Swapping side chains on a nanobody against an archaeal SAP domain-containing protein

The target is a SAP domain-containing protein from a Euryarchaeota archaeon.

Target sequence: MSLASLLETHVKKDDLLKVNKGLGIQARGTKAELTKALLAVTDSSPTRTLTLFNKEVLQQICRKIGSSPTGTKEQLIKRIYSKELRPRK

Starting nanobody, numbered sequentially along the chain: QVQLVESGGGLVQPGGSLRLSCAASGSTFSNYPHGWYRQAPGKQRELVAHINSEGYTIYADSVKGRFTISRDNAKNTVYLQMNSLKPEDTAVYYCNERRFKDGYDDDGLGGIYDSWGQGTQVTVSS

Computed backbone of the complex, before any changes:
Amino acid sequence: MSLASLLETHVKKDDLLKVNKGLGIQARGTKAELTKALLAVTDSSPTRTLTLFNKEVLQQICRKIGSSPTGTKEQLIKRIYSKELRPRK
Amino acid sequence: QVQLVESGGGLVQPGGSLRLSCAASGSTFSNYPHGWYRQAPGKQRELVAHINSEGYTIYADSVKGRFTISRDNAKNTVYLQMNSLKPEDTAVYYCNERRFKDGYDDDGLGGIYDSWGQGTQVTVSS
Repeated sequence: MSLASLLETHVKKDDLLKVNKGLGIQARGTKAELTKALLAVTDSSPTRTLTLFNKEVLQQICRKIGSSPTGTKEQLIKRIYSKELRPRK
Repeated sequence: QVQLVESGGGLVQPGGSLRLSCAASGSTFSNYPHGWYRQAPGKQRELVAHINSEGYTIYADSVKGRFTISRDNAKNTVYLQMNSLKPEDTAVYYCNERRFKDGYDDDGLGGIYDSWGQGTQVTVSS
């Protein structure tokens, strides 16, 4: 799935808002609008974008996609990338 | 180190147009988000528009429909087309390039490196 779809589906609106405020952007509206704003100010790297969220949010994503919520922030991000975001080739 | 040089500012009457340019050097321009921010006297710097490497854009509500951000990867340049200018658009406009450091950290924002240009003055006055 796309990074946009992952964030809209598995991240709480309040957590998206916290990240956007920390980046110095202010977007009102839906999770979709907050996600577009976040992606407009980040690079195209899904793993780098995921580093903006705290470990608890990443653990919640892991639980929702059926991956282990244990380990380091790096391990959580790699599982999310491998399971949902990695392009097939 | 990346360097950002803004140009195209000036004095314009209300309802007029300006096109700002930001030439980037010392970076792999196409890989990074770029944006325009502005700061009026006595106010905090605020986002005007941003565009990422995939072409996703956002605009401040105050400029939607009047301003357009674009990028030209061949020229390492980001543009801001400003139409229907108003006195409240008067500010110093800054170009931005945003990078993330490699690796992972727990505070998220500690991995961000923002580079800024020197600014270009836009004055909208009768």

Every structure and binding outcome here is a computed prediction, not a measurement.

The first candidate makes P33G/T57N/Y104R on the starting nanobody, our initial template, and predicted binding is sharply reduced. In the template, Pro33 rests on the target's Val41, Thr42 and Asp43, Thr57 grazes its Ala40, and Tyr104 lies against its Thr51, Glu74 and Ile77. Removing both rings may cost packing, but the candidate has no reliable pose to check.

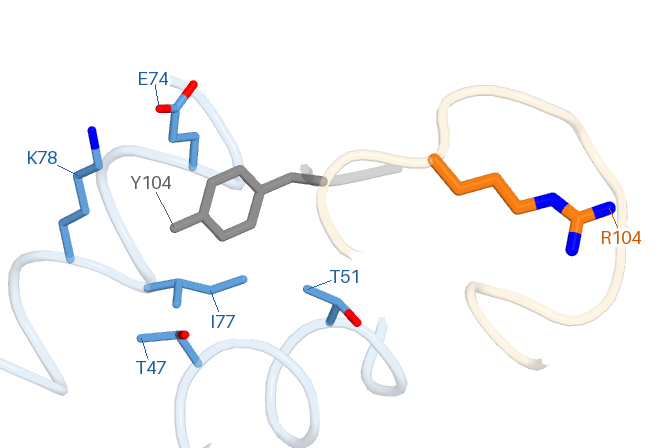
Y104R overlaid on the template's pose near target Thr51, Glu74 and Ile77, with the old side chain gray, the new one orange and target residues blue. Here and below, any dashes link polar atoms that lie close in one sampled model; the text follows the consensus of the predictions, so the two can differ.

N31Y/H50F/L109Y is predicted to bind far more weakly, with no dependable placement. Phenylalanine cannot make His50's hydrogen bond to the backbone of target Ala40, which is one possible cause. The tyrosines also add bulk where Asn31 brushed target Asp43 and Leu109 met target Gly22 and Leu23.

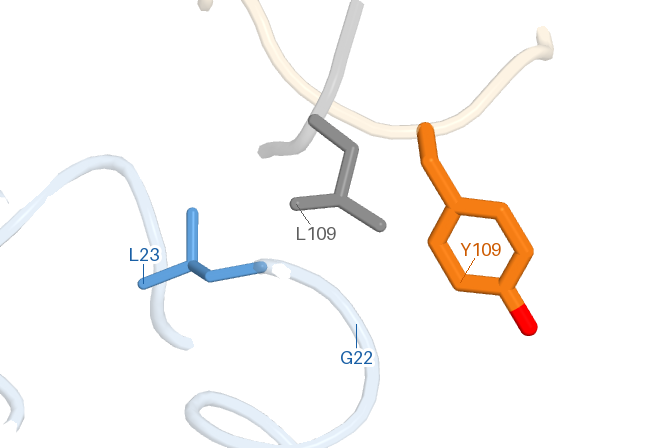
L109Y overlaid on the template's pose beside target Gly22 and Leu23.

With P33I/I58P/R98I, predicted binding falls steeply and the pose is uncertain. Isoleucine cannot reproduce Arg98's hydrogen bond to the backbone of target Leu23. Proline may also distort the strand that holds Ile58 against target Ala37 and Ala40.

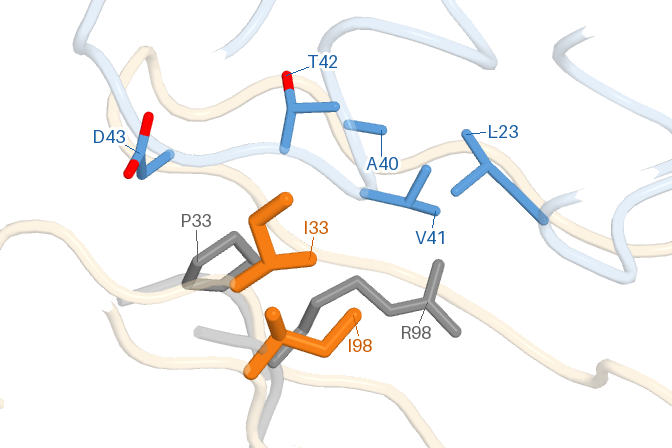
P33I and R98I overlaid on the template's pose near target Leu23, Val41, Thr42 and Asp43.

L109F improves predicted binding. This CDR3 residue keeps its contacts with target Gly22 and Leu23 and now reaches Val19 and Leu52 as well, suggesting that the larger ring covers this hydrophobic patch better. The binder's Asp106 also gains a backbone hydrogen bond to target Lys73. This candidate becomes the template.

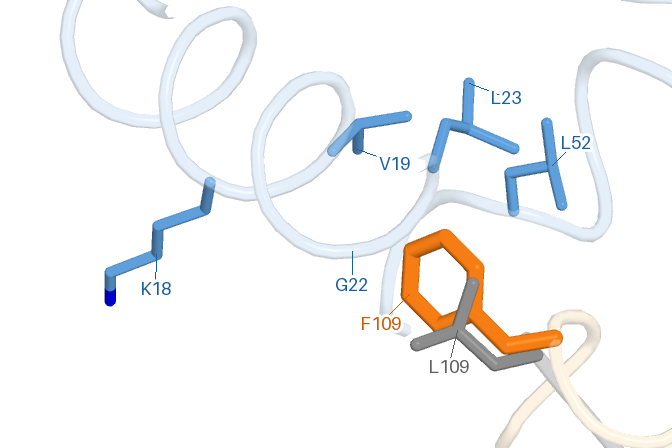
L109F among target Val19, Gly22, Leu23 and Leu52.

Next comes I58V/F100L/G108P, which is predicted to bind more tightly. Val58 keeps target Ala37 and Ala40 but lets go of Ile25, while Leu100 keeps target Thr42 and Leu52 and trades Asp43 for Arg48. Pro108 settles on target Leu52, which glycine only skimmed, and may stiffen CDR3. The Asp106 hydrogen bond disappears. No swap can be credited alone, and all three join the template.

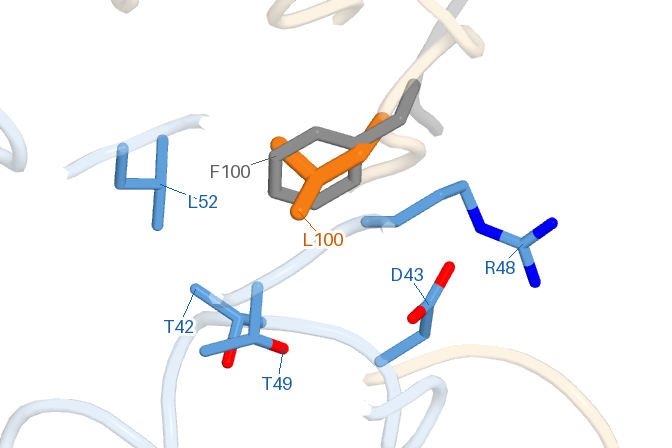
F100L near target Thr42, Asp43, Arg48 and Leu52.

D102P leaves predicted binding essentially unchanged. Asp102 packs against target Arg48 and forms a salt bridge with it, whereas proline makes only glancing contact. The charge pair seems to add little, perhaps because water competes for it. The template keeps Asp102.

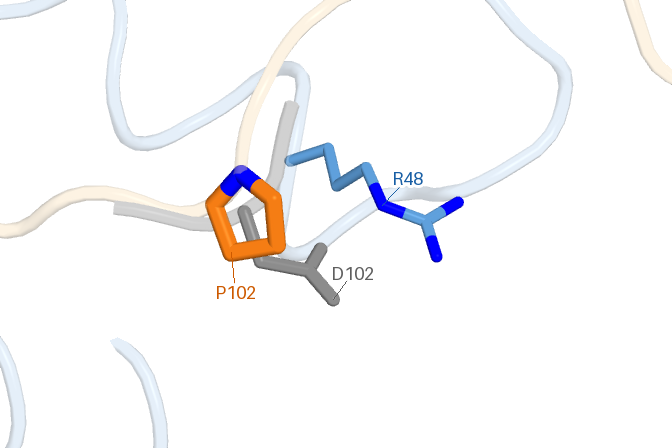
D102P beside target Arg48.

For N52T/Y56D/R98K, predicted binding is greatly reduced, and no trustworthy pose emerges. In CDR2, Asn52 hydrogen-bonds to the backbone of target Leu39, and Tyr56 covers target Lys36, Leu39 and Ala40. Threonine may be too short for that bond, and aspartate offers little packing surface. Lysine keeps Arg98's charge but has a different reach.

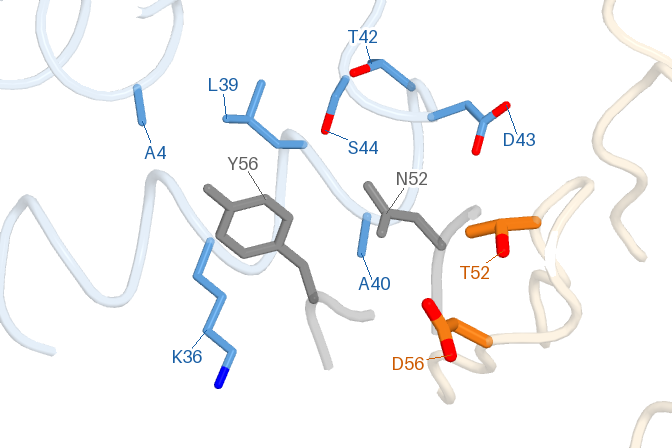
N52T and Y56D near target Lys36, Leu39 and Ala40.

N52M/R98H/D105L is also predicted to bind much more weakly, without a clear pose. Methionine lacks Asn52's amide, and histidine is probably too short to reach the target backbone as Arg98 does. Asp105 only brushed target Lys73, though its swap cannot be ruled out.

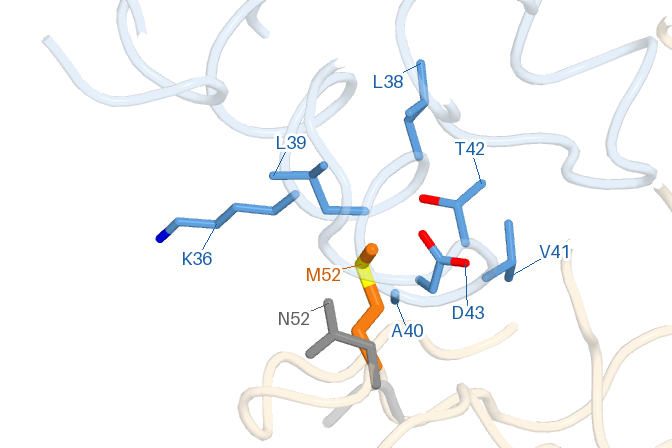
N52M overlaid on the template's pose near target Leu39 and Ala40.

N52M/L100Q/Y104R brings a large drop in predicted binding. Here the nanobody docks differently. Met52 lies on target Ala40 and Asp43, without the hydrogen bond to Leu39. Gln100 merely grazes target Ser45, and Arg104 finds no lasting partner where tyrosine had Thr51, Lys73, Glu74 and Ile77. These CDR3 sites may need less polar side chains, although the shifted pose blurs the cause.

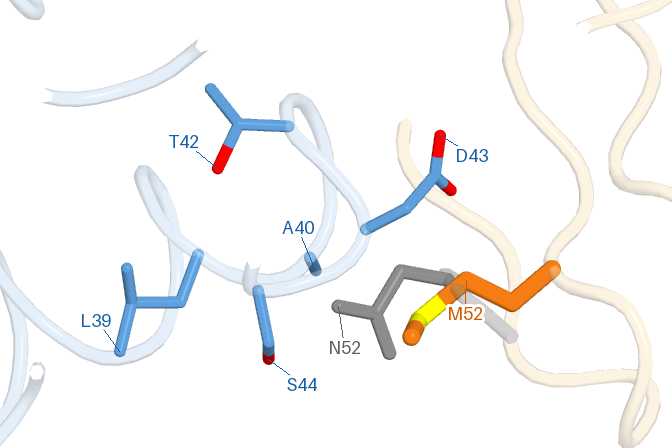
N52M near target Leu39, Ala40 and Asp43.

V58R on its own strongly reduces predicted binding and leaves the pose unresolved. Valine, like isoleucine before it, sits against the small methyl groups of target Ala37 and Ala40. A long, charged arginine probably fits that nonpolar helix face poorly, and the target's nearby Lys36 may repel it.

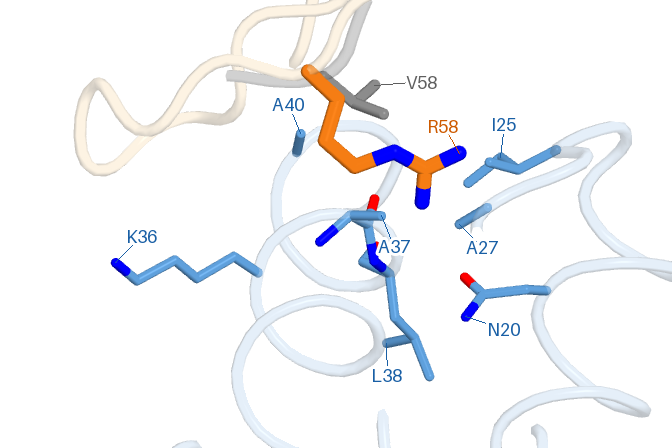
V58R overlaid on the template's pose near target Lys36, Ala37 and Ala40.

T57G is predicted to bind far more weakly, again with no firm pose. Thr57 has only slight contact with target Lys36 and Ala40, so contacts do not explain the loss. Threonine favors extended strands and may steady its neighbors Tyr56 and Val58, a job that neither glycine nor the earlier asparagine would do as well.

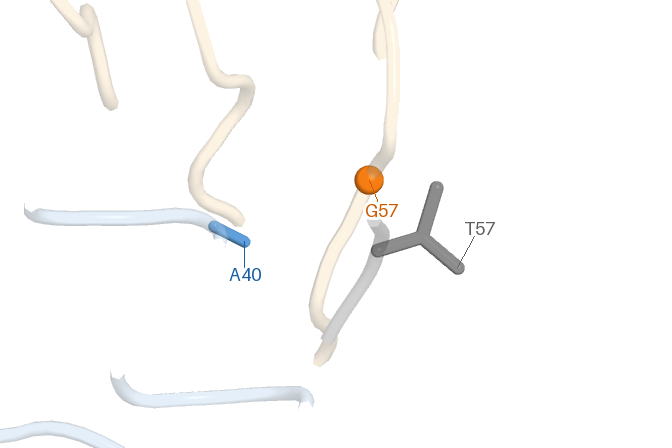
T57G near target Ala40.

With N31I/G103V/D107N, predicted binding is improved. Ile31 and Asn107 have no persistent target contact, and Val103 grazes target Thr51 just as glycine did, so the effect is probably indirect. The binder's framework Asp61 gains a backbone hydrogen bond to target Gln26, and its Ile112 packs on target Leu52. Arg98 loses its hydrogen bond, which apparently is not essential. All three swaps enter the template, their separate effects unknown.

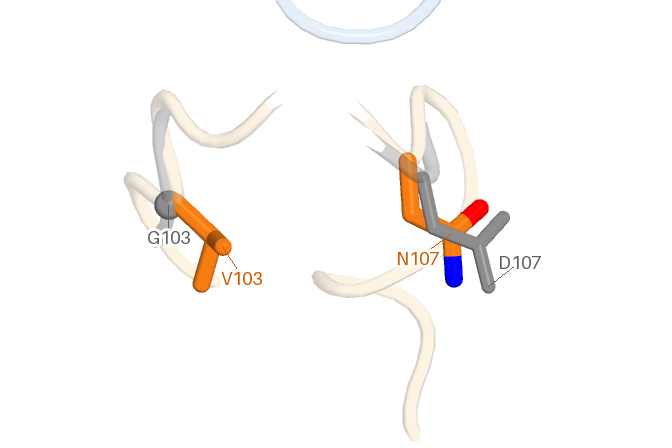
G103V and D107N, with no target residue close enough to draw.

N52D/L100I/Y104G reduces predicted binding severely, and no convincing complex forms. Aspartate cannot donate Asn52's hydrogen bond, and glycine removes Tyr104's whole ring. Isoleucine branches closer to the main chain than Leu100, which by now packs on target Thr42, Asp43 and Arg48 and shares a backbone hydrogen bond with Arg48. Any of these could matter.

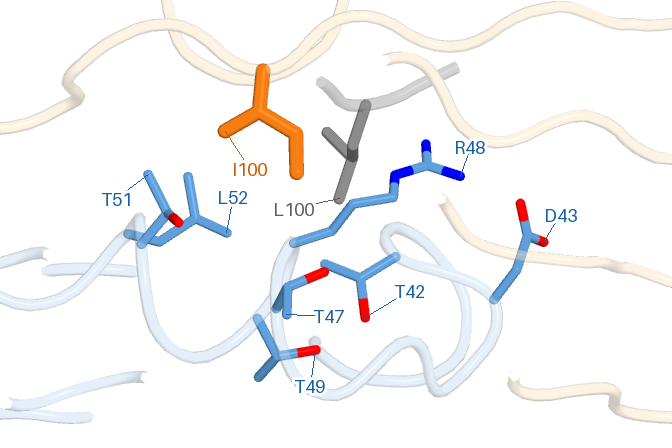
L100I near target Thr42, Asp43 and Arg48.

The single swap N52R is predicted to bind much more weakly, with no assured pose. This isolates a position previously changed only alongside others. Arginine can donate hydrogen bonds, but it is probably too long for the spot against target Leu39 and Ala40. A need for both compact size and a donor at the right distance would fit every replacement tried here.

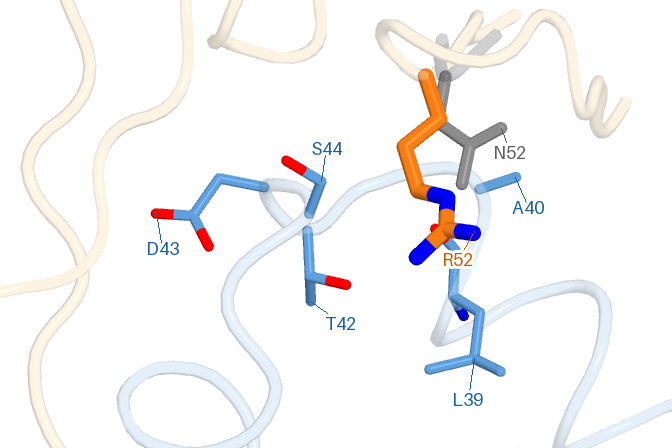
N52R beside target Leu39 and Ala40.

Predicted binding is reduced for K101E/V103A/D105Y. Glu101 and Ala103 stay at the fringe, near target Arg48 and Thr51 respectively. Tyr105 gains a backbone hydrogen bond to target Lys73, and the binder's Glu54 now meets target Ser44, but Asp61 loses its bond to target Gln26. New contacts do not guarantee a better prediction, and the template stands.

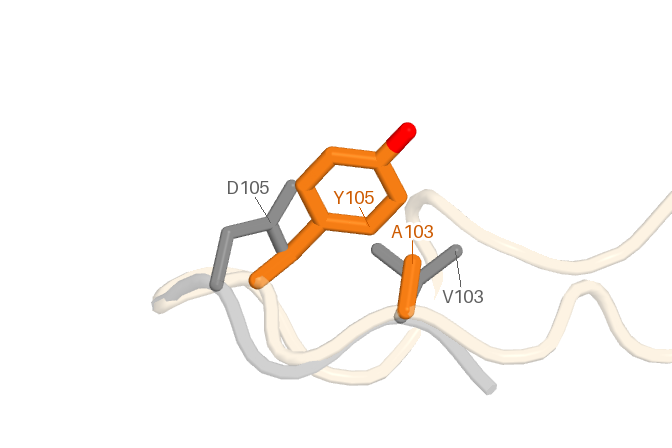
D105Y and V103A, with no target residue close enough to draw.

H50M/I51Y/V103Q is predicted to bind more weakly. Met50 still packs on target Val41 but lacks histidine's hydrogen bond to the Ala40 backbone, a plausible cost that the earlier phenylalanine would share. Tyr51 and Gln103 remain marginal contacts. The binder's Asn52 gains a hydrogen bond to the backbone of target Thr42, and its Glu54 meets target Ser44, apparently without making up the difference.

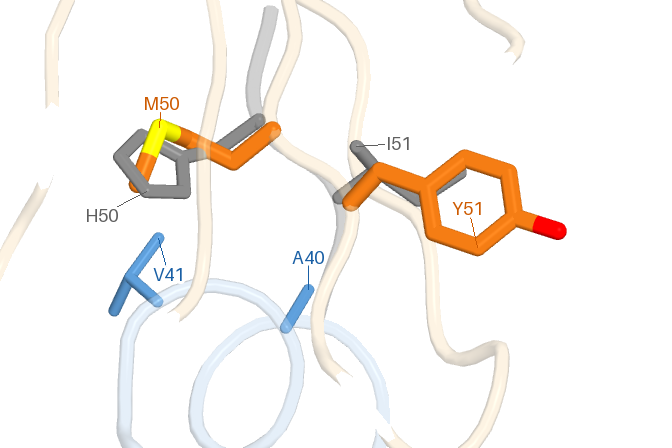
H50M and I51Y near target Ala40 and Val41.

Under R98Y/L100F/F109G, predicted binding drops sharply and the placement is unreliable. Glycine strips away the ring that covered target Gly22, Leu23 and Leu52, a likely contributor. Phe100 was tolerated in the starting design, while tyrosine might crowd the spot where Arg98 skims target Leu23 and Val41.

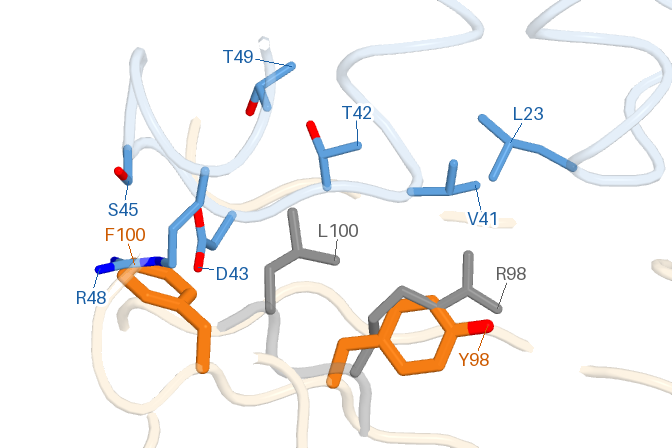
L100F and R98Y overlaid on the template's pose near target Leu23, Val41, Thr42 and Arg48.

N52D/R98K/L100Y leaves predicted binding greatly reduced, with no credible pose. Aspartate again removes the donor facing target Leu39, and tyrosine puts a larger, more polar group beside target Thr42 and Arg48. Every candidate that changes Arg98 fares badly, but each carries other swaps, so its own role remains open.

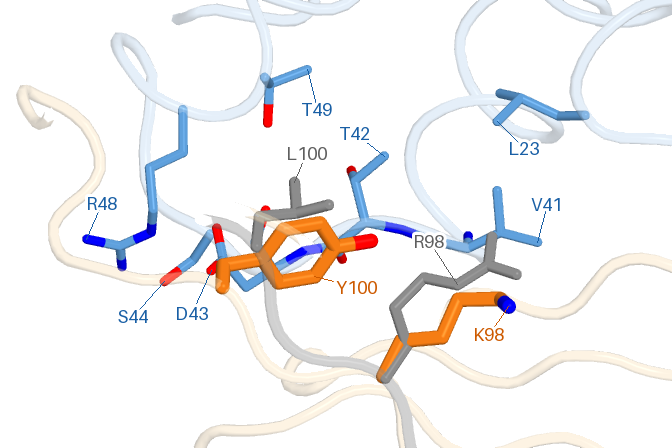
L100Y and R98K overlaid on the template's pose near target Leu23, Thr42, Asp43 and Arg48.

The best design is therefore the template carrying N31I/I58V/F100L/G103V/D107N/G108P/L109F. It is predicted to bind far more tightly than the starting nanobody, with a confidently modelled interface.

Final sequence: QVQLVESGGGLVQPGGSLRLSCAASGSTFSIYPHGWYRQAPGKQRELVAHINSEGYTVYADSVKGRFTISRDNAKNTVYLQMNSLKPEDTAVYYCNERRLKDVYDDNPFGGIYDSWGQGTQVTVSS

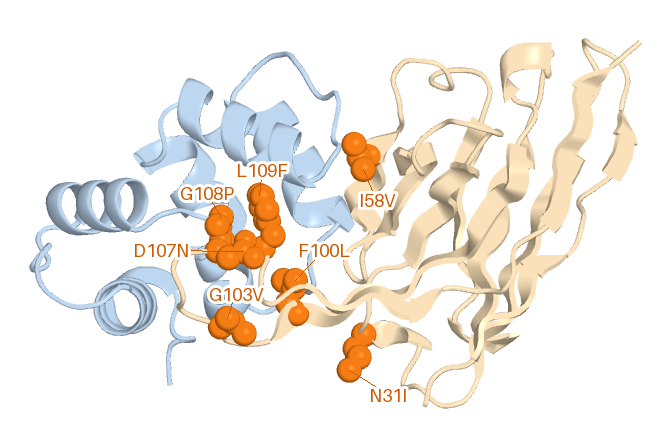
The final complex, with the target pale blue, the binder pale orange and side chains that differ from the start as orange spheres.

Along the target's stretch from Lys36 to Asp43, the predictions favor a close fit with hydrogen bonds to the backbone. The binder's His50 and Asn52 supply those bonds, while Pro33, Tyr56 and a compact hydrophobic residue at 58 supply packing, with Thr57 apparently in support. In the framework, Asp61 adds a backbone hydrogen bond to target Gln26 and a salt bridge with target Arg28.

In CDR3, the predictions favor mostly nonpolar coverage. Phe109 on target Gly22, Leu23 and Leu52 is the one improvement traced to a single swap, and Pro108 and Ile112 join it around Leu52. The favored design also keeps Leu100 against target Thr42, Asp43 and Arg48, and the Tyr104 ring against target Thr51, Lys73, Glu74 and Ile77. A negative charge at 102 appears optional.

The clearest things to avoid are arginine at binder positions 52 or 58 and glycine at 57, each of which sharply reduces predicted binding by itself. Replacing Pro33, His50, Tyr56, Arg98 or Tyr104 also looks risky, though that evidence comes only from combined swaps.